The binder covered a mostly helical surface on ribosome-binding factor A from Mycoplasmatota. The site took in the target's N-terminal helix, a short stretch of strand and the C-terminal helix, and it mixed charged side chains with aliphatic ones. The binder was a 64-residue miniprotein of two helices joined by a loop. All structures and outcomes described here were computer predictions of binding, based on how a model rated each interface, and none was measured.

Target sequence: MKSNINVLRREEQIKNLLAQIITYDLNNANIIEPTVVDCKLSNDLSHVKVYLTFAQNSTKGLEAINNAKGYIRKQVARNLDWRKVPELNFELDEVSKEALRIDKILHNIKENN

Starting binder sequence: SIPDVLRQLDREEADFKAYQRENARLLAASGQASPAQIKYYVDYYIRQFQIARLYYLRAAEAAQ

In silico complex, binder last:
Amino acid sequence: MKSNINVLRREEQIKNLLAQIITYDLNNANIIEPTVVDCKLSNDLSHVKVYLTFAQNSTKGLEAINNAKGYIRKQVARNLDWRKVPELNFELDEVSKEALRIDKILHNIKENN
Amino acid sequence: SIPDVLRQLDREEADFKAYQRENARLLAASGQASPAQIKYYVDYYIRQFQIARLYYLRAAEAAQ
């Protein structure tokens, strides 16, 4: 199956923009060293899942990001030339933690045969 | 050329998928991960590979 290169290109565009906004444009004490780990843009371009980590207080950081969603979406709208701005869905990145745990299991399997 | 780059990327992606199928087999045989956890793991790394492939292709296009 041919990958959807247009969706991947748009996904990277919005990821970079969200990283800039979240890293530099928010002033909230509960948002501590945020990182946009990954974004998943839907095929119809209607919504984007944004996976985040924080240096500490991830639950409160995510809550603060969600409270700022309107501002963030407005900044996205101002800086993208898309016909429609996707809905932003923020989540904590649990995928990389689980992948690291499985990596350790694989490493042990391969080392011990 | 860009067509040559795309052919090489396609080969590398196929090889990576085969590598991940073997990892899935090992994980399943070990009993240390559920089918859902294994799918999550494989999907994560396939996606990371595809993102890296996009960056590489952009670099090749810029060098054209």
């Amino acid at each position: 199956m041919k990958s959807n290169i247009n969706v991947l290109r748009r996904e990277e565009q919005i990821k970079n923009l969200l990283a800039q906004i979240i890293t530099y444009d928010l002033n909230n004490a509960n948002i501590i060293e945020p990182t946009v780990v990954d974004c998943k843009l839907s095929n119809d371009l209607s919504h984007v899942k944004v996976y985040l980590t924080f240096a500490q207080n991830s639950t409160k950081g995510l809550e603060a990001i969600n409270n700022a969603k309107g501002y963030i979406r407005k900044q996205v709208a101002r800086n993208l030339d898309w016909r429609k701005v996707p809905e932003l869905n923020f989540e904590l990145d649990e995928v990389s933690k689980e992948a690291l745990r499985i990596d350790k299991i694989l490493h042990n399997i391969k080392e011990n045969n | 050329s860009i067509p040559d780059v795309l052919r090489q990327l396609d080969r590398e992606e196929a090889d990576f998928k085969a590598y991940q199928r073997e990892n899935a087999r090992l994980l399943a045989a070990s009993g240390q991960a559920s089918p859902a956890q294994i799918k999550y793991y494989v999907d994560y790394y396939i996606r990371q590979f595809q993102i890296a492939r996009l960056y590489y292709l952009r670099a090749a296009e810029a060098a054209q």

Each mutant was made from the best binder so far, called the parent, and compared with it. Mutations were always in the binder.

The first mutant combined Tyr41Lys with Ile51Leu, both in the second helix, and came out behind in the prediction. Binder Tyr41 had rested against the target's Ala99, Ile102, Asp103 and Leu106 and hydrogen-bonded to Asp103, whereas Ile51 had only grazed target Asp38. The mutant could not be placed reliably on the target. Loss of the aromatic ring was the likelier cause, although the mutations were not tested separately.

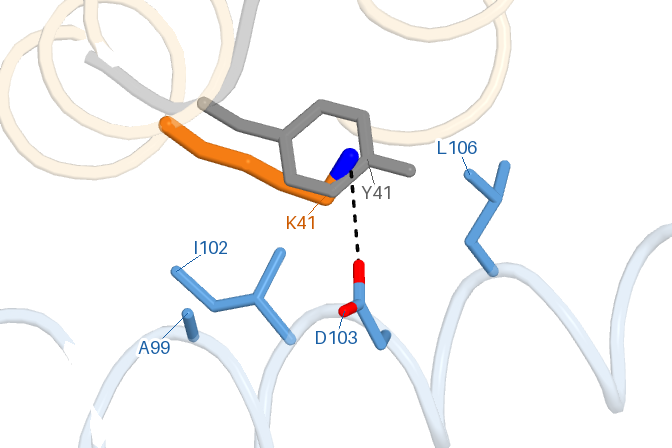
Tyr41Lys is shown with the old side chain in gray, the new one in orange, and target residues Ala99, Ile102, Asp103 and Leu106 in blue. Each close-up shows one of several predicted models, with close polar atoms joined by dashes; the text follows the consensus of the predictions, so the two can differ.

Arg53Ser and Arg58Glu together came out far ahead in the prediction, and this mutant became the parent. Binder Arg58 had held its positive charge close to target Arg9, and the glutamate, though hardly in contact with Arg9, removed that repulsion. Binder Arg53 had lacked a steady partner, while the serine lay against target Met1. Binder Leu26 and Leu57 also gained contacts with target Leu106 and Ile5, respectively. Less positive charge near the target's N-terminal helix plausibly helped, but the credit belonged to the pair.

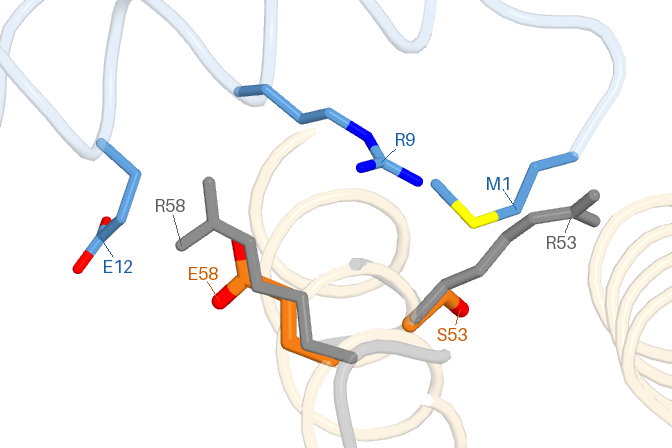
Arg58Glu and Arg53Ser are shown with target residues Met1, Arg9 and Glu12.

Glu13Asp, in the first helix, finished about level with the parent and was not kept. The glutamate had brushed the target's Met1, Lys2 and Ser3. The shorter aspartate settled against Met1, while binder Tyr44 lost contact with target Ser96. Keeping the charge while shortening its reach appeared to matter little here.

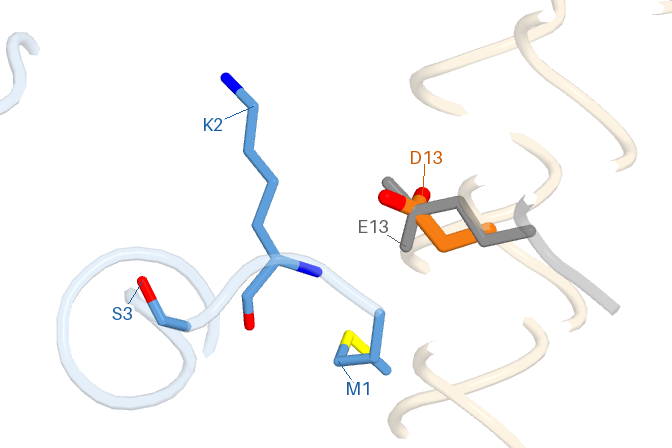
Glu13Asp is shown beside target residues Met1, Lys2 and Ser3.

With Gln48Ile and Leu57Ser, the binder fell behind in the prediction. Its Gln48 had only skimmed target Asp38, but its Leu57 had lain against target Ile5, and neither replacement held a steady contact. The salt bridge from binder Glu61 to target Arg9 disappeared as well. A small polar serine covers an isoleucine poorly, so this end of the second helix may have lost support.

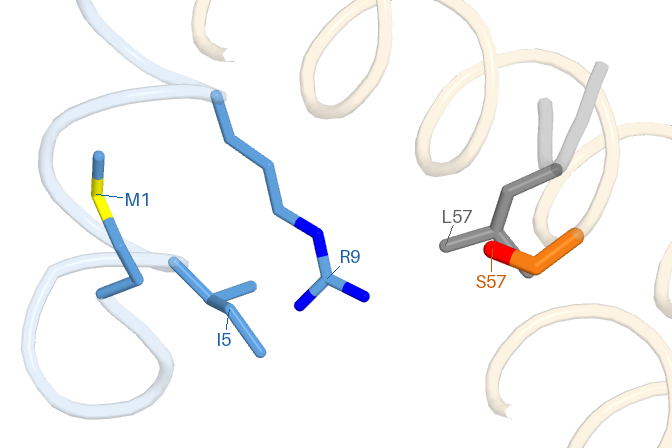
Leu57Ser is shown with target residues Met1, Ile5 and Arg9.

The mutant carrying Ser30Arg and Gln37Met came out behind the parent. Arginine at binder position 30 met target Ile109, as serine had. Methionine at position 37 touched target Glu98 and Ile102 but could not reproduce the glutamine's hydrogen bond to Glu98. Nearby, binder Leu26 shifted from target Leu106 and Lys110 to Ile109, and the backbone of binder Gln32 gained a hydrogen bond to target Arg101. Either the lost bond or the rearranged packing could have been responsible.

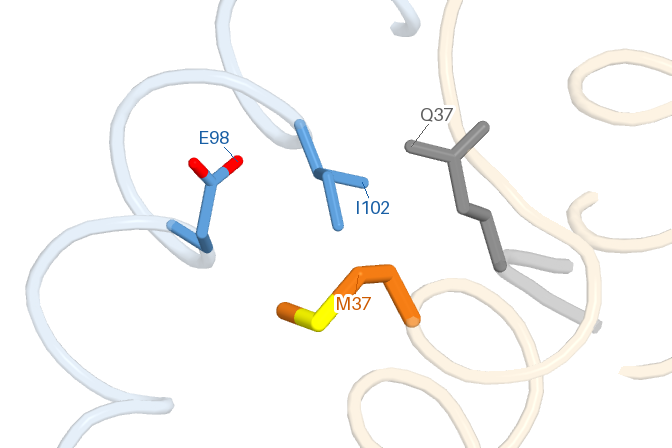
Gln37Met is shown with target residues Glu98 and Ile102.

Leu26Ala and Leu54Val shortened one leucine in each helix, and the prediction put the mutant behind. Binder Leu26 had leaned on target Leu106 and Lys110, whereas alanine scarcely reached Leu106 and Ile109. Binder Leu54 had spanned target Leu8, Arg9 and Glu12, of which valine retained only Leu8. The hydrogen bond from binder Tyr55 to target Glu12 was also lost. The reach of leucine seemed useful at one or both positions.

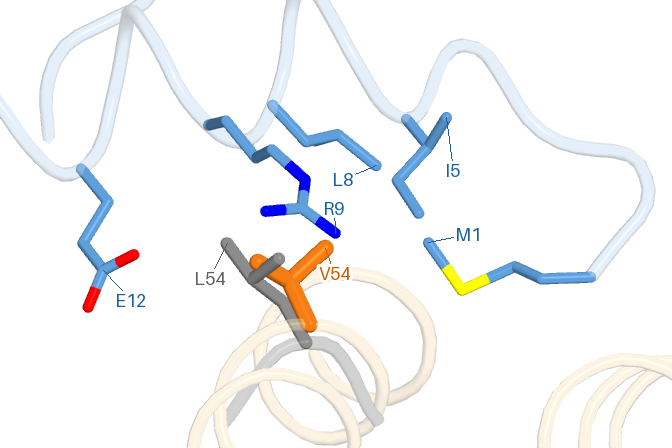
Leu54Val is shown among target residues Met1, Ile5, Leu8, Arg9 and Glu12.

Ala33Leu, in the loop, and Tyr44His, in the second helix, came out ahead in the prediction, and both were carried forward. The leucine rested on target Ile102, which alanine had hardly reached. The histidine kept the tyrosine's contacts with target Val95 and Ala99, though not with Ser96. Better hydrophobic cover of Ile102 was a reasonable explanation, but neither mutation was tried alone. The gain came despite the loss of the hydrogen bond between binder Gln37 and target Glu98, suggesting that this bond was dispensable.

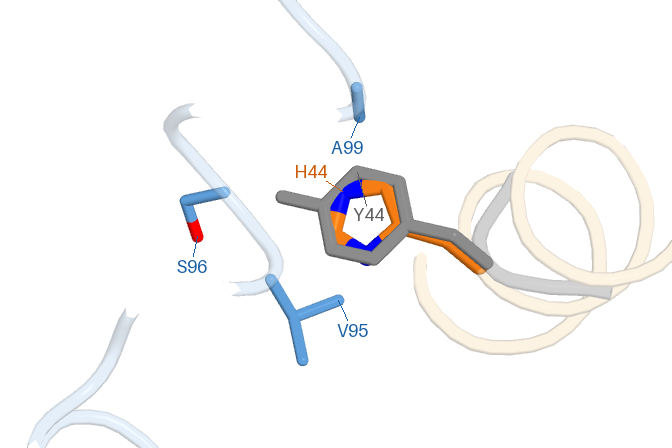
Tyr44His is shown with target residues Val95, Ser96 and Ala99.

Pairing Asp10Phe with His44Met left the mutant behind its new parent. Binder Asp10 had hydrogen-bonded to the backbone of target Met1, and phenylalanine could offer that residue only nonpolar contact. Methionine at position 44 touched target Val95 and Ala99, as histidine had, while binder Tyr45 lost contact with Ala99. These losses may have outweighed the hydrogen bonds gained elsewhere, to target Glu98 and Glu12.

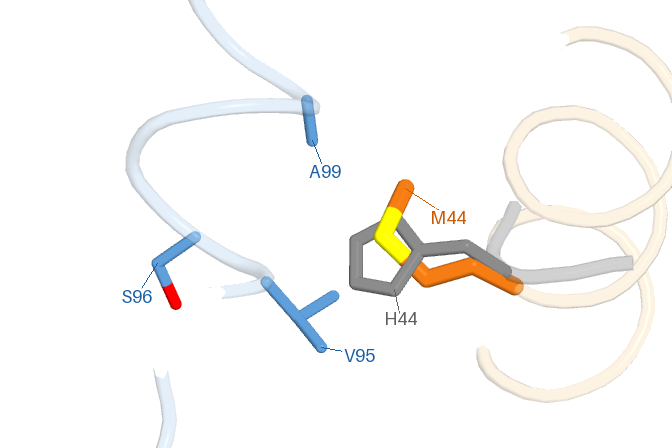
His44Met is shown with target residues Val95, Ser96 and Ala99.

Glu13Asp combined with Leu27Phe came out far behind in the prediction. In the parent, binder Glu13 had hydrogen-bonded to the backbone of target Met1, and binder Leu27 had fitted against target Ile102 and Leu106. No trustworthy bound arrangement emerged for the mutant. Because Glu13Asp alone had been neutral in an earlier parent, suspicion fell on the phenylalanine, whose rigid ring may have been too bulky for the leucine's place.

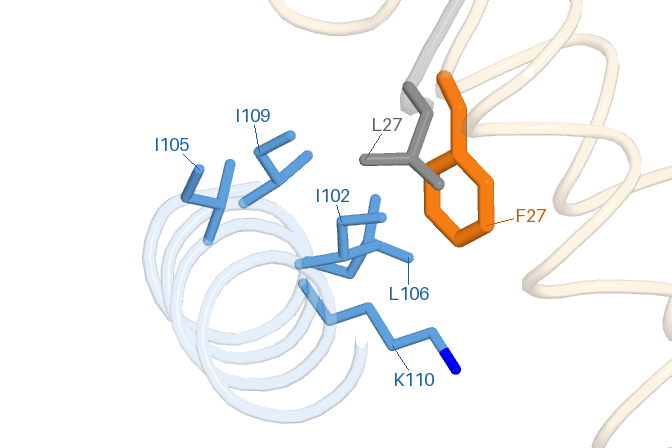
Leu27Phe is shown with target residues Ile102, Ile105, Leu106, Ile109 and Lys110.

For Gln32Val with Tyr45Phe, the prediction placed the mutant behind. At binder loop position 32, both the old and new side chains made only glancing contact with target Ile105. At position 45, phenylalanine stayed on target Ala99 but, lacking the hydroxyl, lost both the hydrogen bond and the contact with target Asp103. This suggested that the carboxylate was better served by a polar partner.

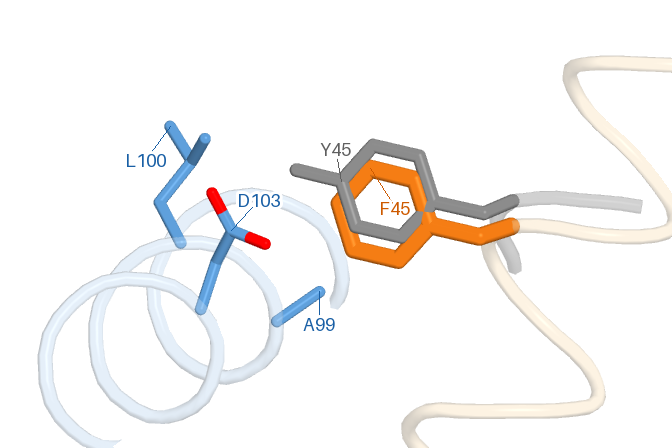
Tyr45Phe is shown with target residues Ala99, Leu100 and Asp103.

Tyr41Arg and Leu54Gly sent the binder far behind in the prediction. They removed the ring that had covered target Ala99, Ile102, Asp103 and Leu106 and the leucine that had covered target Leu8, Arg9 and Glu12. The mutant's position on the target was too uncertain for new contacts to be assigned. Packing against both target helices had probably suffered at once, and glycine may also have destabilized the binder's own helix.

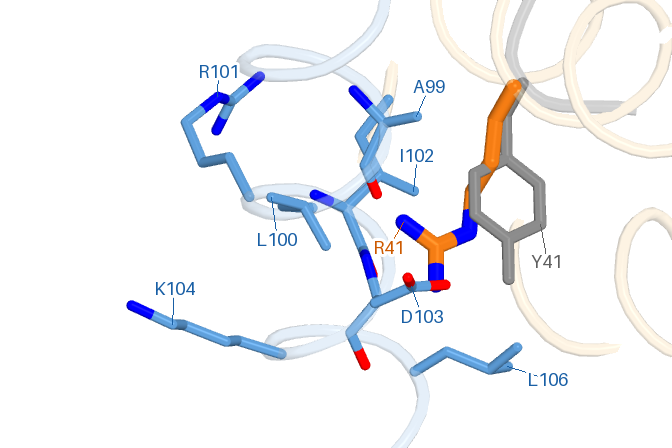
Tyr41Arg is shown with the mutant laid onto the parent's pose, near target residues including Ala99, Ile102, Asp103 and Leu106.

Tyr45Lys, made alone, came out ahead in the prediction and gave the next parent. The tyrosine had touched target Ala99 and hydrogen-bonded to target Asp103. Lysine gave up the ring's packing and formed a salt bridge with Asp103. Taken with the earlier phenylalanine mutant, this implied that pairing with the carboxylate mattered more at this position than aromatic surface did.

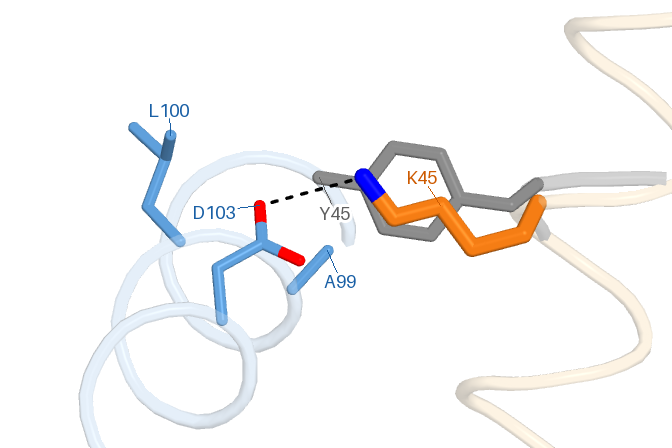
Tyr45Lys is shown with target residues Ala99, Leu100 and Asp103.

A mutant with Gln37Thr and His44Arg ended up behind the parent. Binder position 37 was only marginally in contact before and after. Where histidine had rested on target Val95 and Ala99, arginine kept Val95, formed salt bridges with target Asp38 and Asp93, and hydrogen-bonded to target Ser96. Those gains did not explain the outcome. Possible costs lay elsewhere, since binder Arg47 now sat near the like charge of target Lys40 and binder Ser30 had left target Ile109.

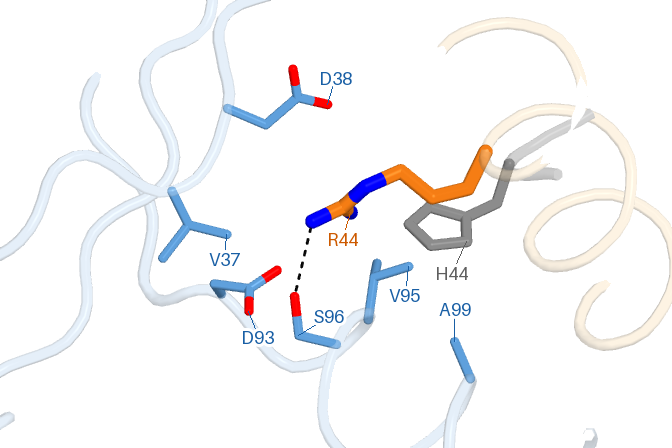
His44Arg is shown with target residues including Asp38, Asp93, Val95, Ser96 and Ala99.

The single mutation Leu33Trp came out far behind in the prediction. Leucine had contacted target Ile102, and tryptophan spread across target Arg101, Ile102 and Ile105. Meanwhile binder Ser30 lost its packing against target Ile109, as did binder Tyr41 against target Asp103. The large indole in the loop may have gained its own contacts by disturbing the fit of both flanking helices.

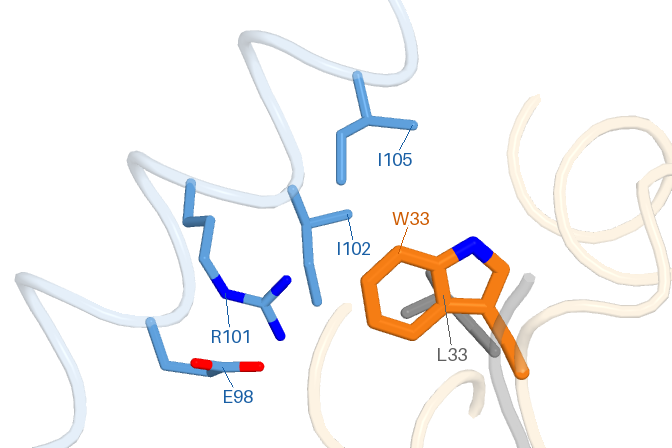
Leu33Trp is shown with target residues Glu98, Arg101, Ile102 and Ile105.

Arg47Glu reversed a charge in the second helix, and the mutant landed far behind the parent. The arginine had formed salt bridges with target Glu11 and Asp38, hydrogen-bonded to the backbone of target Cys39 and lain along target Lys40, engaging the N-terminal helix and the strand together. Glutamate kept none of this and brought a negative charge close to Asp38. Exchanging attraction for repulsion most likely accounted for the large drop in predicted binding.

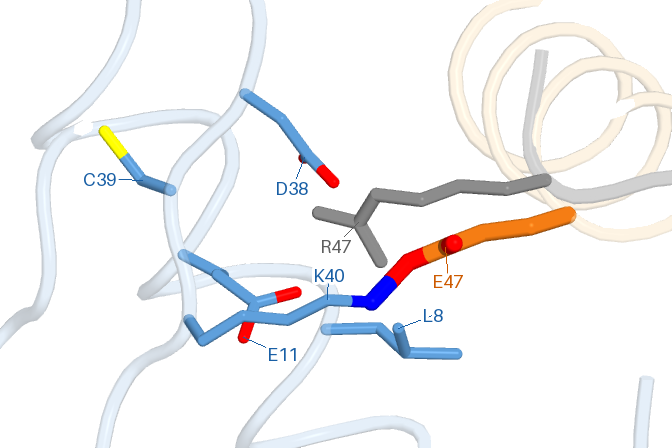
Arg47Glu is shown with target residues Leu8, Glu11, Asp38, Cys39 and Lys40.

When Leu57Phe was joined with Glu61Asp, the mutant came out behind. Phenylalanine met target Ile5 just as leucine had. Aspartate, one methylene shorter than glutamate, lost the salt bridge to target Arg9 and remained only at the edge of contact. The charge at binder position 61 seemed to need the longer side chain, though a cost from the ring could not be excluded.

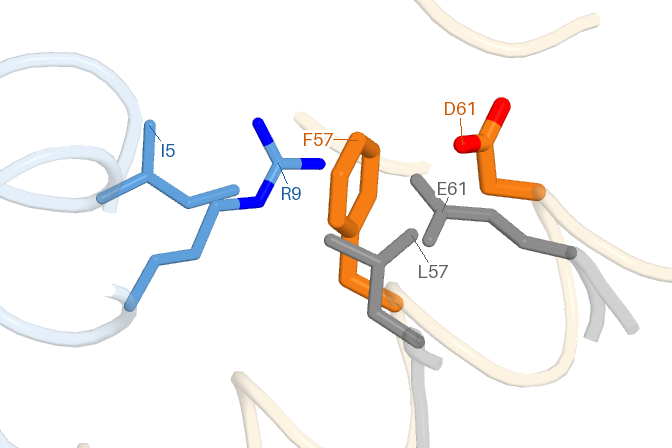
Leu57Phe and Glu61Asp are shown with target residues Ile5 and Arg9.

Leu9Ala with Leu27Phe fell far behind in the prediction. Binder position 9 only brushed target Met1 in either form. Phenylalanine at position 27 kept the leucine's contacts with target Ile102 and Leu106 and added Ile105 and Ile109, but binder Tyr41 lost its contact with Leu106. Both mutants containing Leu27Phe had thus trailed badly, which pointed to crowding by the ring, although it was never tested alone.

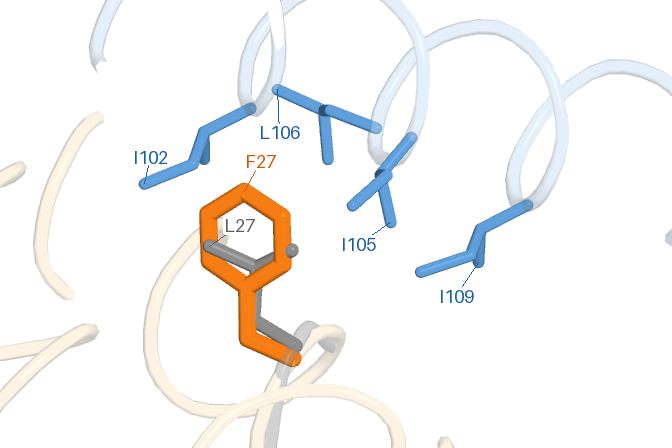
Leu27Phe is shown with target residues Ile102, Ile105, Leu106 and Ile109.

Gln32Met left the prediction essentially unchanged, and the parent was retained. Methionine lay against target Ile105, which glutamine had only grazed. Extra nonpolar contact from this loop position apparently added little.

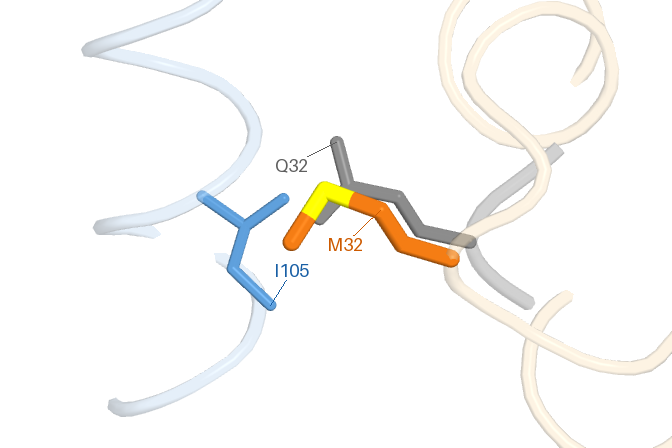
Gln32Met is shown beside target residue Ile105.

The best design overall was the parent established by Tyr45Lys, which also carried Arg53Ser, Arg58Glu, Ala33Leu and Tyr44His. It came out far ahead of the starting binder in the prediction, and its interface was modelled with confidence. In that complex, binder Glu58 joined Glu61 in forming salt bridges with target Arg9, although it also lay near the like charge of target Glu12.

Final binder sequence: SIPDVLRQLDREEADFKAYQRENARLLAASGQLSPAQIKYYVDHKIRQFQIASLYYLEAAEAAQ

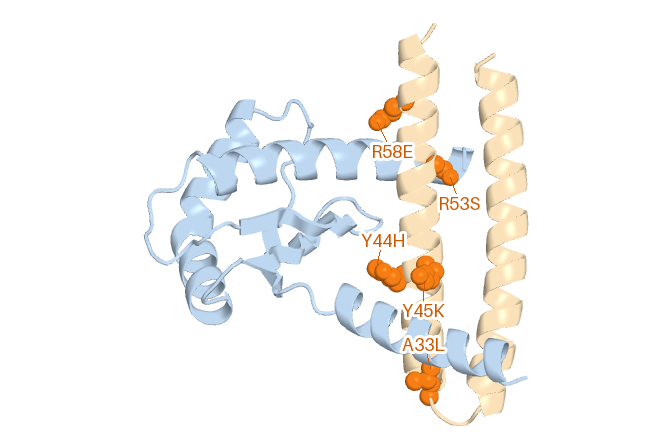
The whole final complex is shown with the target in pale blue, the binder in pale orange, and the side chains that differ from the start as orange spheres.

Against the target's C-terminal helix, the predictions favored hydrophobic side chains of well-matched size. Binder leucines at positions 26, 27 and 33 covered target Ile102 and Leu106, tyrosine at 41 combined packing with a hydrogen bond, and histidine at 44 lay over target Val95 and Ala99. Binder Tyr19 and Asn23 hydrogen-bonded to target Lys110 but were never varied. Against the N-terminal helix, the favored designs kept leucines at 54 and 57, facing target Leu8 and Ile5.

Around this packing, the predictions favored complementary charges: arginine at binder position 47 for target Glu11 and Asp38, lysine at 45 for target Asp103, and glutamates at 58 and 61 for target Arg9. Single mutations supported the choices at 45 and 47 and the size limit at 33, while the other preferences were inferred from paired changes. The binder features to avoid were an acid at 47, tryptophan at 33 and probably phenylalanine at 27, a basic residue at 41 or 58, and shortened side chains at 26, 54, 57 or 61. Added contacts alone did not ensure better predicted binding, particularly when they came at the expense of neighboring ones.